Interviewer: The target is an anti-sigma factor antagonist from Moorellaceae: MLAISITKGDYGRCLNLKGELDMETLATLEQAAEVQEGERQLKINLAGVSFIDSTGLRGLLEIQRRWSMKGGEVRVINPCPEIAEVFRLVGMEELLDYSDQSKVTGGEY

The starting design is a 72-residue minibinder: PTPEEKEARKEHLRKKFNAYPNIIAFGTDYLTDAIENGESREVIMDAAQRLSDAIKKHGQIGVALAEAILNS

In silico complex, binder last:
Amino acid sequence: MLAISITKGDYGRCLNLKGELDMETLATLEQAAEVQEGERQLKINLAGVSFIDSTGLRGLLEIQRRWSMKGGEVRVINPCPEIAEVFRLVGMEELLDYSDQSKVTGGEY
Amino acid sequence: PTPEEKEARKEHLRKKFNAYPNIIAFGTDYLTDAIENGESREVIMDAAQRLSDAIKKHGQIGVALAEAILNS
């Protein structure tokens, strides 16, 4: 199951994900991640994400590609250490944005 | 732990273990492409190290899963 709440910012929006990102839940993320006029940045907050598989990873790359085609960018924030390691293992660590880490109180594990 | 907590831990470990073959396949393709594209020594060796790390992690998850099964 995947739940998404949306926080809107000055240049775009943040999708706050909770649950799992896989074949059964990717469509929910893709709908929430559609590029909208005038948006320059999408943040995908993984703080509540407990699991991601290869389908989820490929889905994130496709979302990044679509945003890049419109001149925007995608950043992934707050992955748990295990998920952050997966991003590094597959060469996707450039999506990770640690600049917001100091603003999140859930990093005290 | 309760029997329910033990089953949840086993299911979590099983999902992680089953996800890693496709993660390793990502790394294998990345290394293969780097070699075929004539990337630098540094890029190729880094891709190889990441693939090695993914394989080691898969094995570590497998050990944890086996222990969880045997202790249930």

Where do they meet?

Designer: The target's helices present a hydrophobic patch of L57, L61, V86, L89 and V90, along with polar S54, R58, E82 and R88. Its loops add E20, S50, F51, D53 and G91. The binder faces this site with its first two helices. All structures and binding effects here are computed, not measured.

Interviewer: In the binder's first helix, K16 lies against target E82 and forms a salt bridge with it. How's binding affected by K16→I?

Designer: Negatively, the prediction says, and no reliable pose emerges. A branched, greasy side chain may be a poor neighbour for that acid. The starting design remains the parent sequence, the one each change is made on.

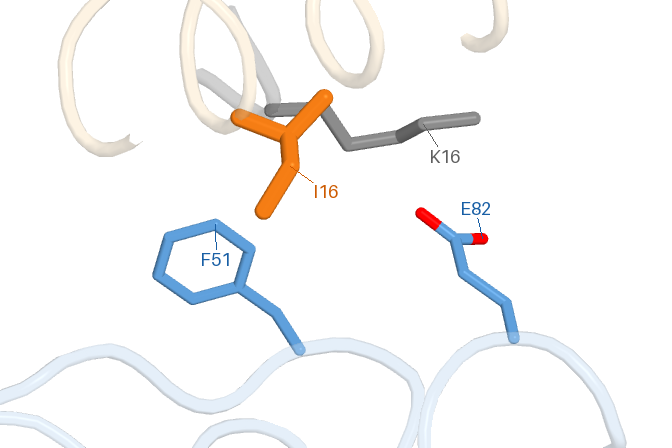
K16→I laid onto the parent's pose, with the old side chain gray, the new one orange, and target F51 and E82 blue. Each close-up shows one of several predicted models, with close polar atoms joined by dashes; some don't hold up in repeat predictions, and the text doesn't count them.

Interviewer: Take that lysine again, plus first-helix Y30, which has no steady target contact. Would you expect K16→Q/Y30→Q to help this binder engage the target?

Designer: Yes, it's predicted to help greatly, and this becomes the parent sequence. Q16 only grazes target E82, while Q30 rests on target V90 and hydrogen-bonds to its backbone. Binder R50 moves its hydrogen bond from the backbone of target R88 to that of L89, and loses a salt bridge with target E93. The new backbone bonds may explain the gain, but neither change can be credited alone.

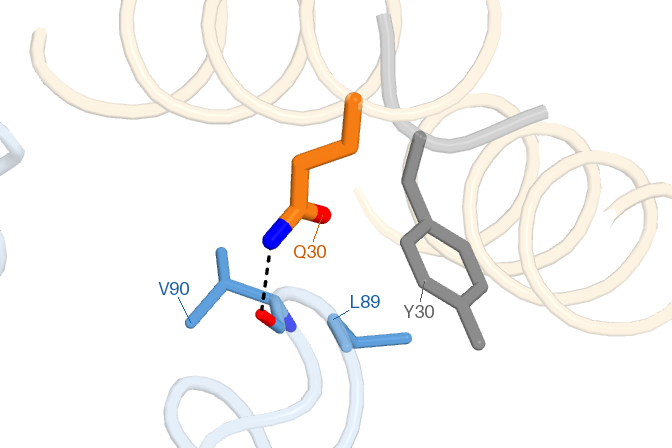
Y30→Q with target L89 and V90.

Interviewer: First-helix K15 forms a salt bridge with target E20 and leans on target F51. Is the K15→W mutant predicted to bind more strongly?

Designer: No, it's predicted to bind far more weakly. The pose shifts, with W15 against target E82, E85 and V86. Other contacts rearrange, and binder Q30 loses its backbone bond. Tryptophan can't replace the charge pairing, and its bulk probably favors a different seating.

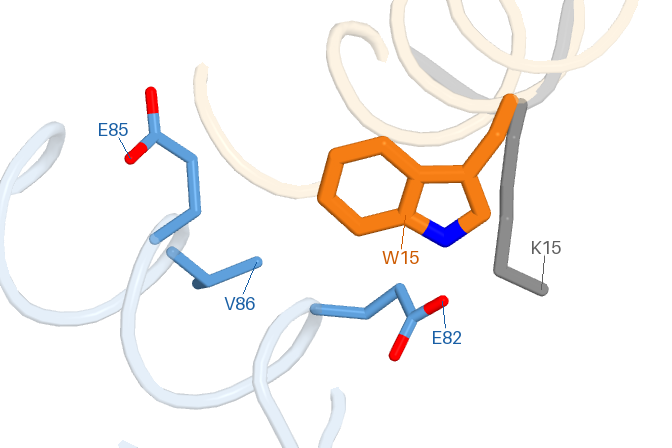
K15→W with target E82, E85 and V86, the old binder laid onto the new pose.

Interviewer: Further along that helix, I23 sits against target V86. What does I23→V do to binding?

Designer: It weakens predicted binding sharply, leaving no trustworthy pose. Valine is just one carbon smaller, so this position may need enough reach to meet the hydrophobic patch.

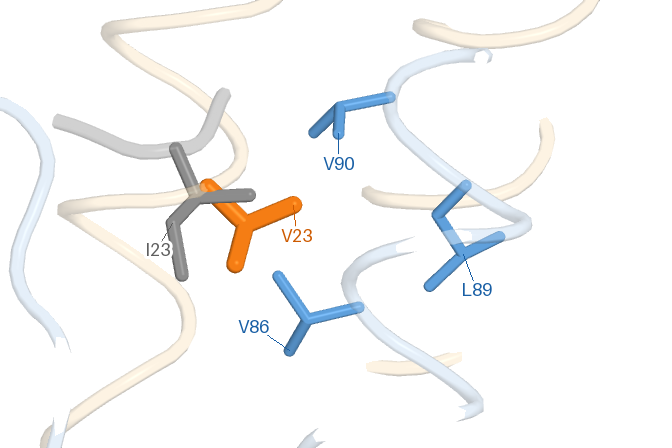
I23→V with target V86, L89 and V90.

Interviewer: At that same contact with target V86, would you expect I23→L to help?

Designer: Yes, it's expected to help, and it joins the parent sequence. L23 touches both S54 and V86 on the target, although binder D29 loses a salt bridge with target R58 and binder Q30 no longer rests against target V90. Leucine branches farther from the backbone than isoleucine, which probably suits both this space and the helix.

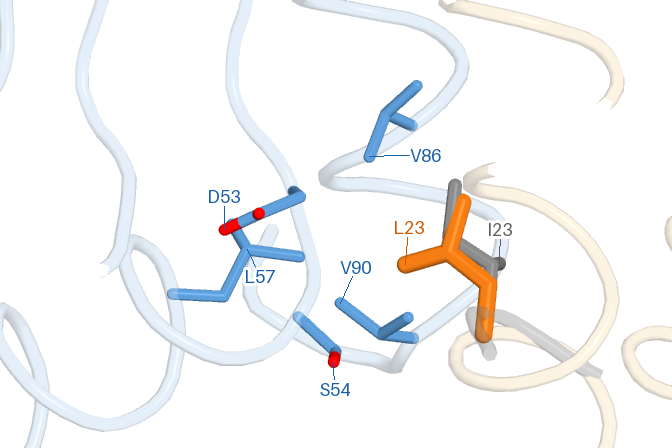
I23→L with target D53, S54, L57, V86 and V90.

Interviewer: One turn on, binder G27 makes no lasting contact. Is G27→I predicted to bind more strongly?

Designer: Yes, the prediction is stronger binding, and the change is carried forward. I27 settles against target L89 and V90, apparently covering hydrophobic surface that glycine, with no side chain, leaves unused.

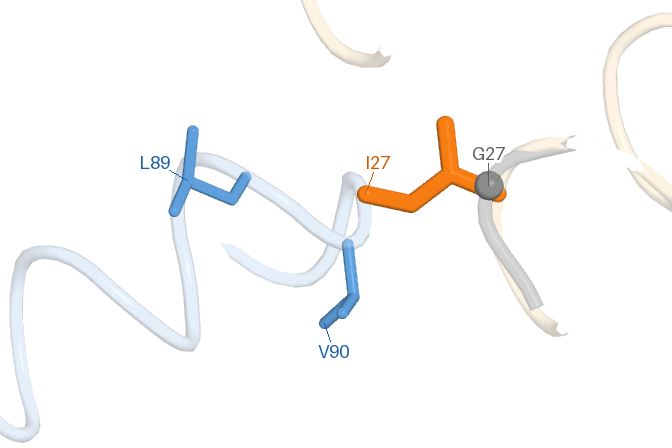
G27→I with target L89 and V90.

Interviewer: Back to binder K15, with its bridge to target E20 and its contact with target F51. How's binding affected by K15→Y?

Designer: Very negatively, as modelled. Y15 still touches F51, but the salt bridge is gone. Both aromatic replacements lose that pairing, which suggests the positive charge matters here.

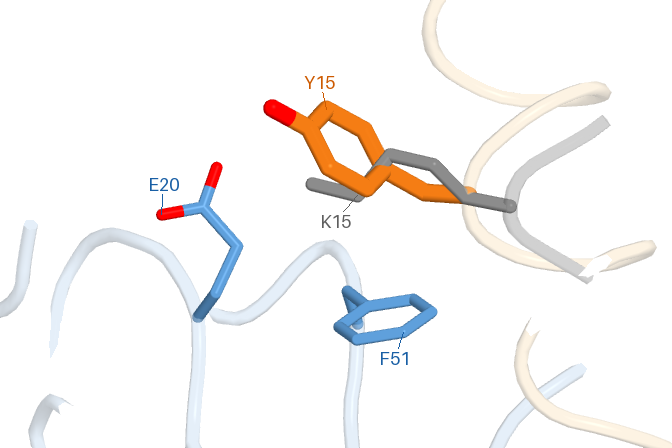
K15→Y with target E20 and F51.

Interviewer: Binder I27 now covers target L89 and V90. Should I27→Y help engagement?

Designer: No, it's expected to hinder it severely. There's no dependable pose to read contacts from, but a long ring with a polar tip may not fit where isoleucine does.

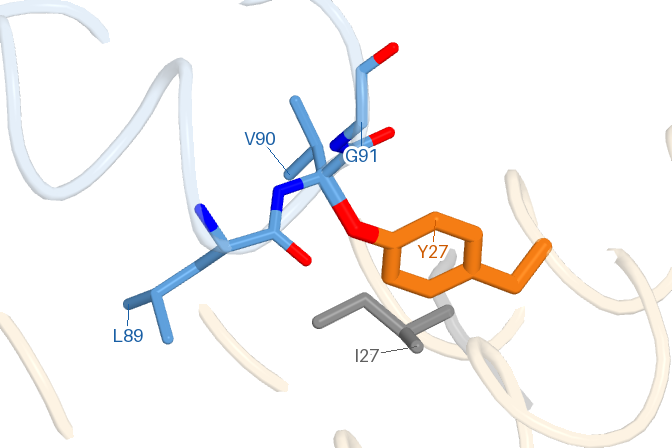
I27→Y with target L89, V90 and G91.

Interviewer: Binder L23 lies against target S54 and V86. Is L23→N predicted to bind more strongly?

Designer: No, it's predicted to bind more weakly. N23 only brushes target S54, L57, V86 and V90, though binder K57 gains a salt bridge with target E85. Asparagine is close to leucine in shape, so its polar amide is the likely mismatch on this mostly greasy surface.

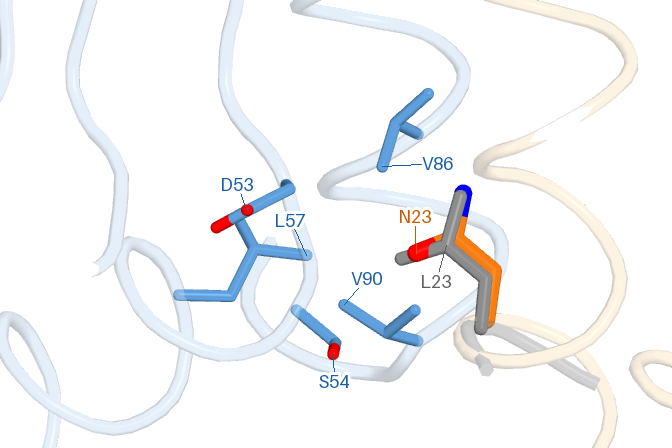
L23→N with target D53, S54, L57, V86 and V90.

Interviewer: First-helix N22 just grazes target S54. Second-helix R50 lies along target L89 and G91 and hydrogen-bonds to the L89 backbone. How's binding affected by N22→T/R50→L?

Designer: Computed binding drops steeply. T22 gains a hydrogen bond to S54, while L50 touches L89 without the backbone bond or the G91 contact. I suspect the loss of arginine, but this pair can't separate the two changes.

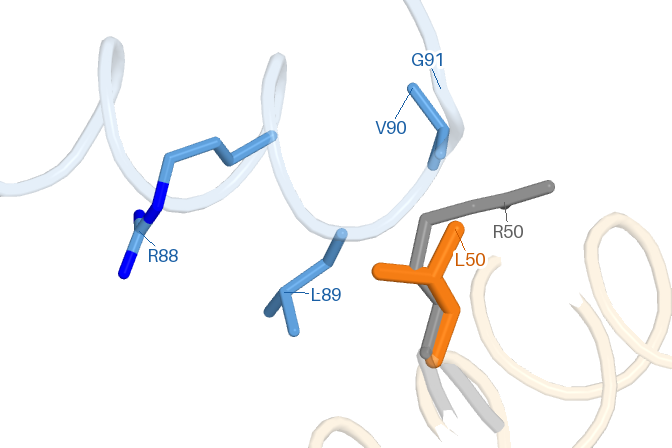
R50→L with target R88, L89, V90 and G91.

Interviewer: First-helix H12 hydrogen-bonds to target E82. With the same arginine replaced, would you expect H12→K/R50→L to help?

Designer: No, I'd expect it to hinder engagement badly. K12 forms a salt bridge with E82, and L50 again keeps only the contact with target L89. Both pairs share R50→L, which strengthens the suspicion without isolating it.

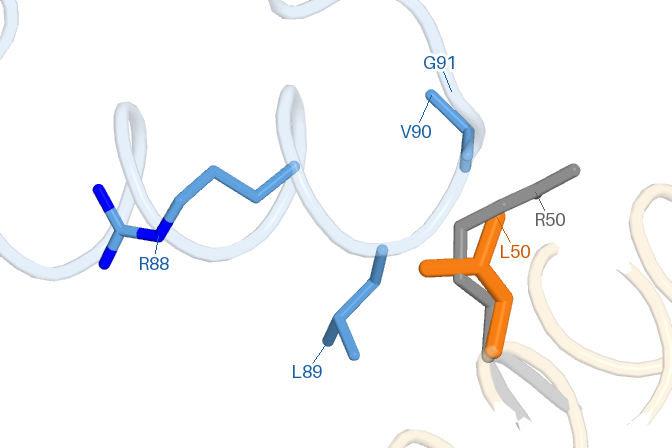
R50→L, from the H12→K/R50→L mutant, with target R88, L89, V90 and G91.

Interviewer: Consider binder R50 alone, with its hold on target L89 and G91. Is R50→W predicted to bind more strongly?

Designer: No, predicted binding is much weaker, and the binder can't be placed with confidence. A rigid ring probably can't deliver a hydrogen bond to the target's backbone as arginine's long, flexible side chain does.

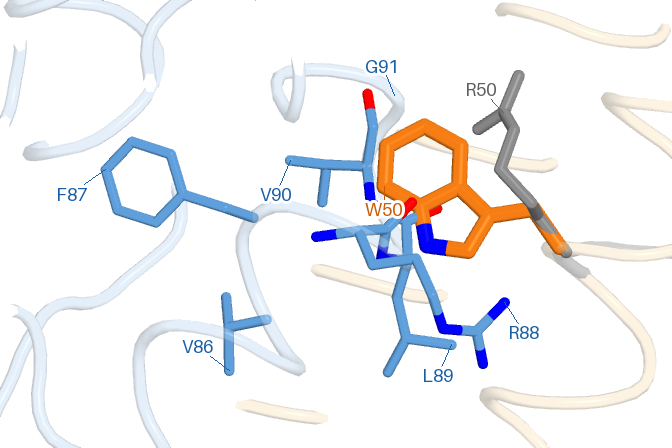
R50→W laid onto the parent's pose, with target V86, F87, R88, L89, V90 and G91.

Interviewer: In the first helix, F26 presses on target R58 and V90, while N22 skims target S54. How's binding affected by N22→L/F26→L?

Designer: Negatively, in the prediction. L22 still hardly reaches S54, and L26 keeps V90 but loses R58. The cost could come from that lost contact or from leaving a greasy side chain at 22 with little to cover.

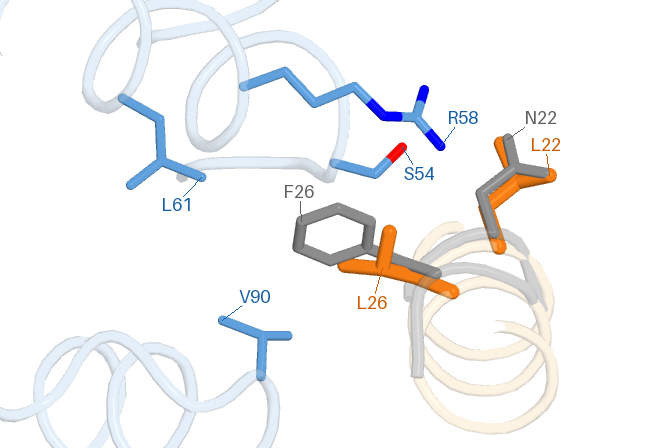
N22→L and F26→L with target S54, R58, L61 and V90.

Interviewer: Binder R50 bonds to the backbone of target L89, and glutamine can also donate hydrogen bonds. Would you expect R50→Q to help?

Designer: No, it's predicted to hinder engagement greatly. Q50 touches L89 but loses the backbone bond and target G91, and a new salt bridge from binder K57 to target E85 doesn't compensate. Glutamine may simply be too short, though arginine's charge could matter too.

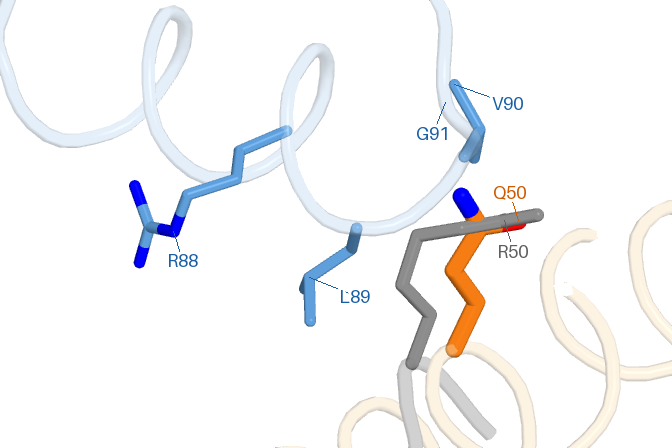
R50→Q with target R88, L89, V90 and G91.

Interviewer: Binder F26 meets target R58 and V90. Is F26→L by itself predicted to bind more strongly?

Designer: No, predicted binding is comparable, so the parent sequence keeps F26. Here L26 holds both contacts, suggesting that the aromatic ring is dispensable. That points to N22→L, alone or in combination, as the liability in the earlier pair.

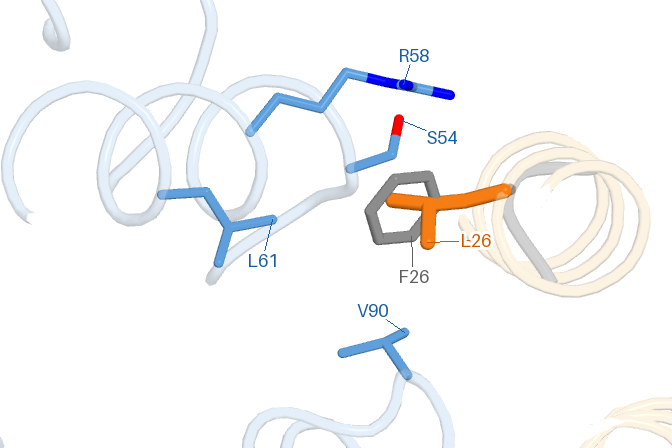
F26→L with target S54, R58, L61 and V90.

Interviewer: Binder L23 touches target S54 and V86, and second-helix A54 sits against target L89. How's binding affected by L23→Y/A54→T?

Designer: It isn't, really, as computed, and the parent sequence stands. Y23 spreads over target D53, S54, L57, V86 and V90 and hydrogen-bonds to the backbone of target I52. Binder T54 scarcely meets L89. A gain and a loss may cancel, or both changes may be neutral; the contacts don't settle it.

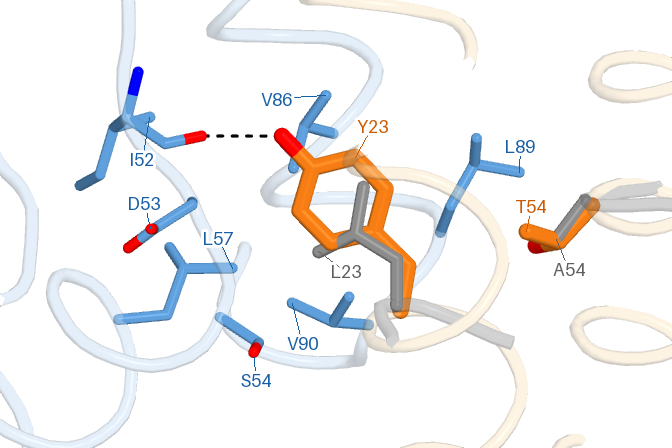
L23→Y and A54→T with target I52, D53, S54, L57, V86, L89 and V90.

Interviewer: Which sequence ranks highest overall?

Designer: The one carrying K16→Q/I23→L/G27→I/Y30→Q: PTPEEKEARKEHLRKQFNAYPNLIAFITDQLTDAIENGESREVIMDAAQRLSDAIKKHGQIGVALAEAILNS

It's predicted to bind far better than the starting design, with a confidently modelled interface.

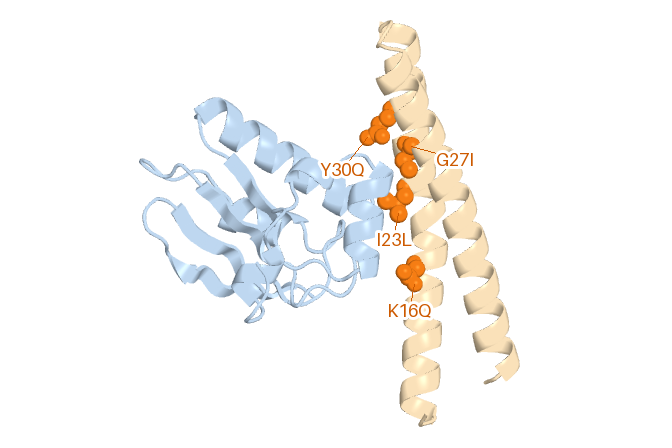
The final complex, with the target pale blue, the binder pale orange, and the side chains from K16→Q/I23→L/G27→I/Y30→Q as orange spheres.

Interviewer: So what does this target want from a binder?

Designer: The predictions favor well-fitted hydrophobic cover for target V86, L89 and V90. On the binder, that means leucine at 23, isoleucine at 27, and phenylalanine or leucine at 26, with Y20 and A54 against target L89 and A19 against target F51.

Around that patch, they favor polar side chains that reach specific partners. Binder R50 and Q30 bond to the target's backbone at L89 and V90, and binder K15 pairs with target E20. Binder H12 also bonds to target E82, and binder D53 pairs with target R88, though no mutant isolates their worth.

They disfavor replacing binder R50, putting aromatics at 15 or isoleucine at 16, shortening 23 to valine or making it asparagine, and putting tyrosine at 27. Leucine at 22 is probably best avoided too. The favored binder covers the hydrophobic patch without crowding it and keeps the polar contacts at its edges.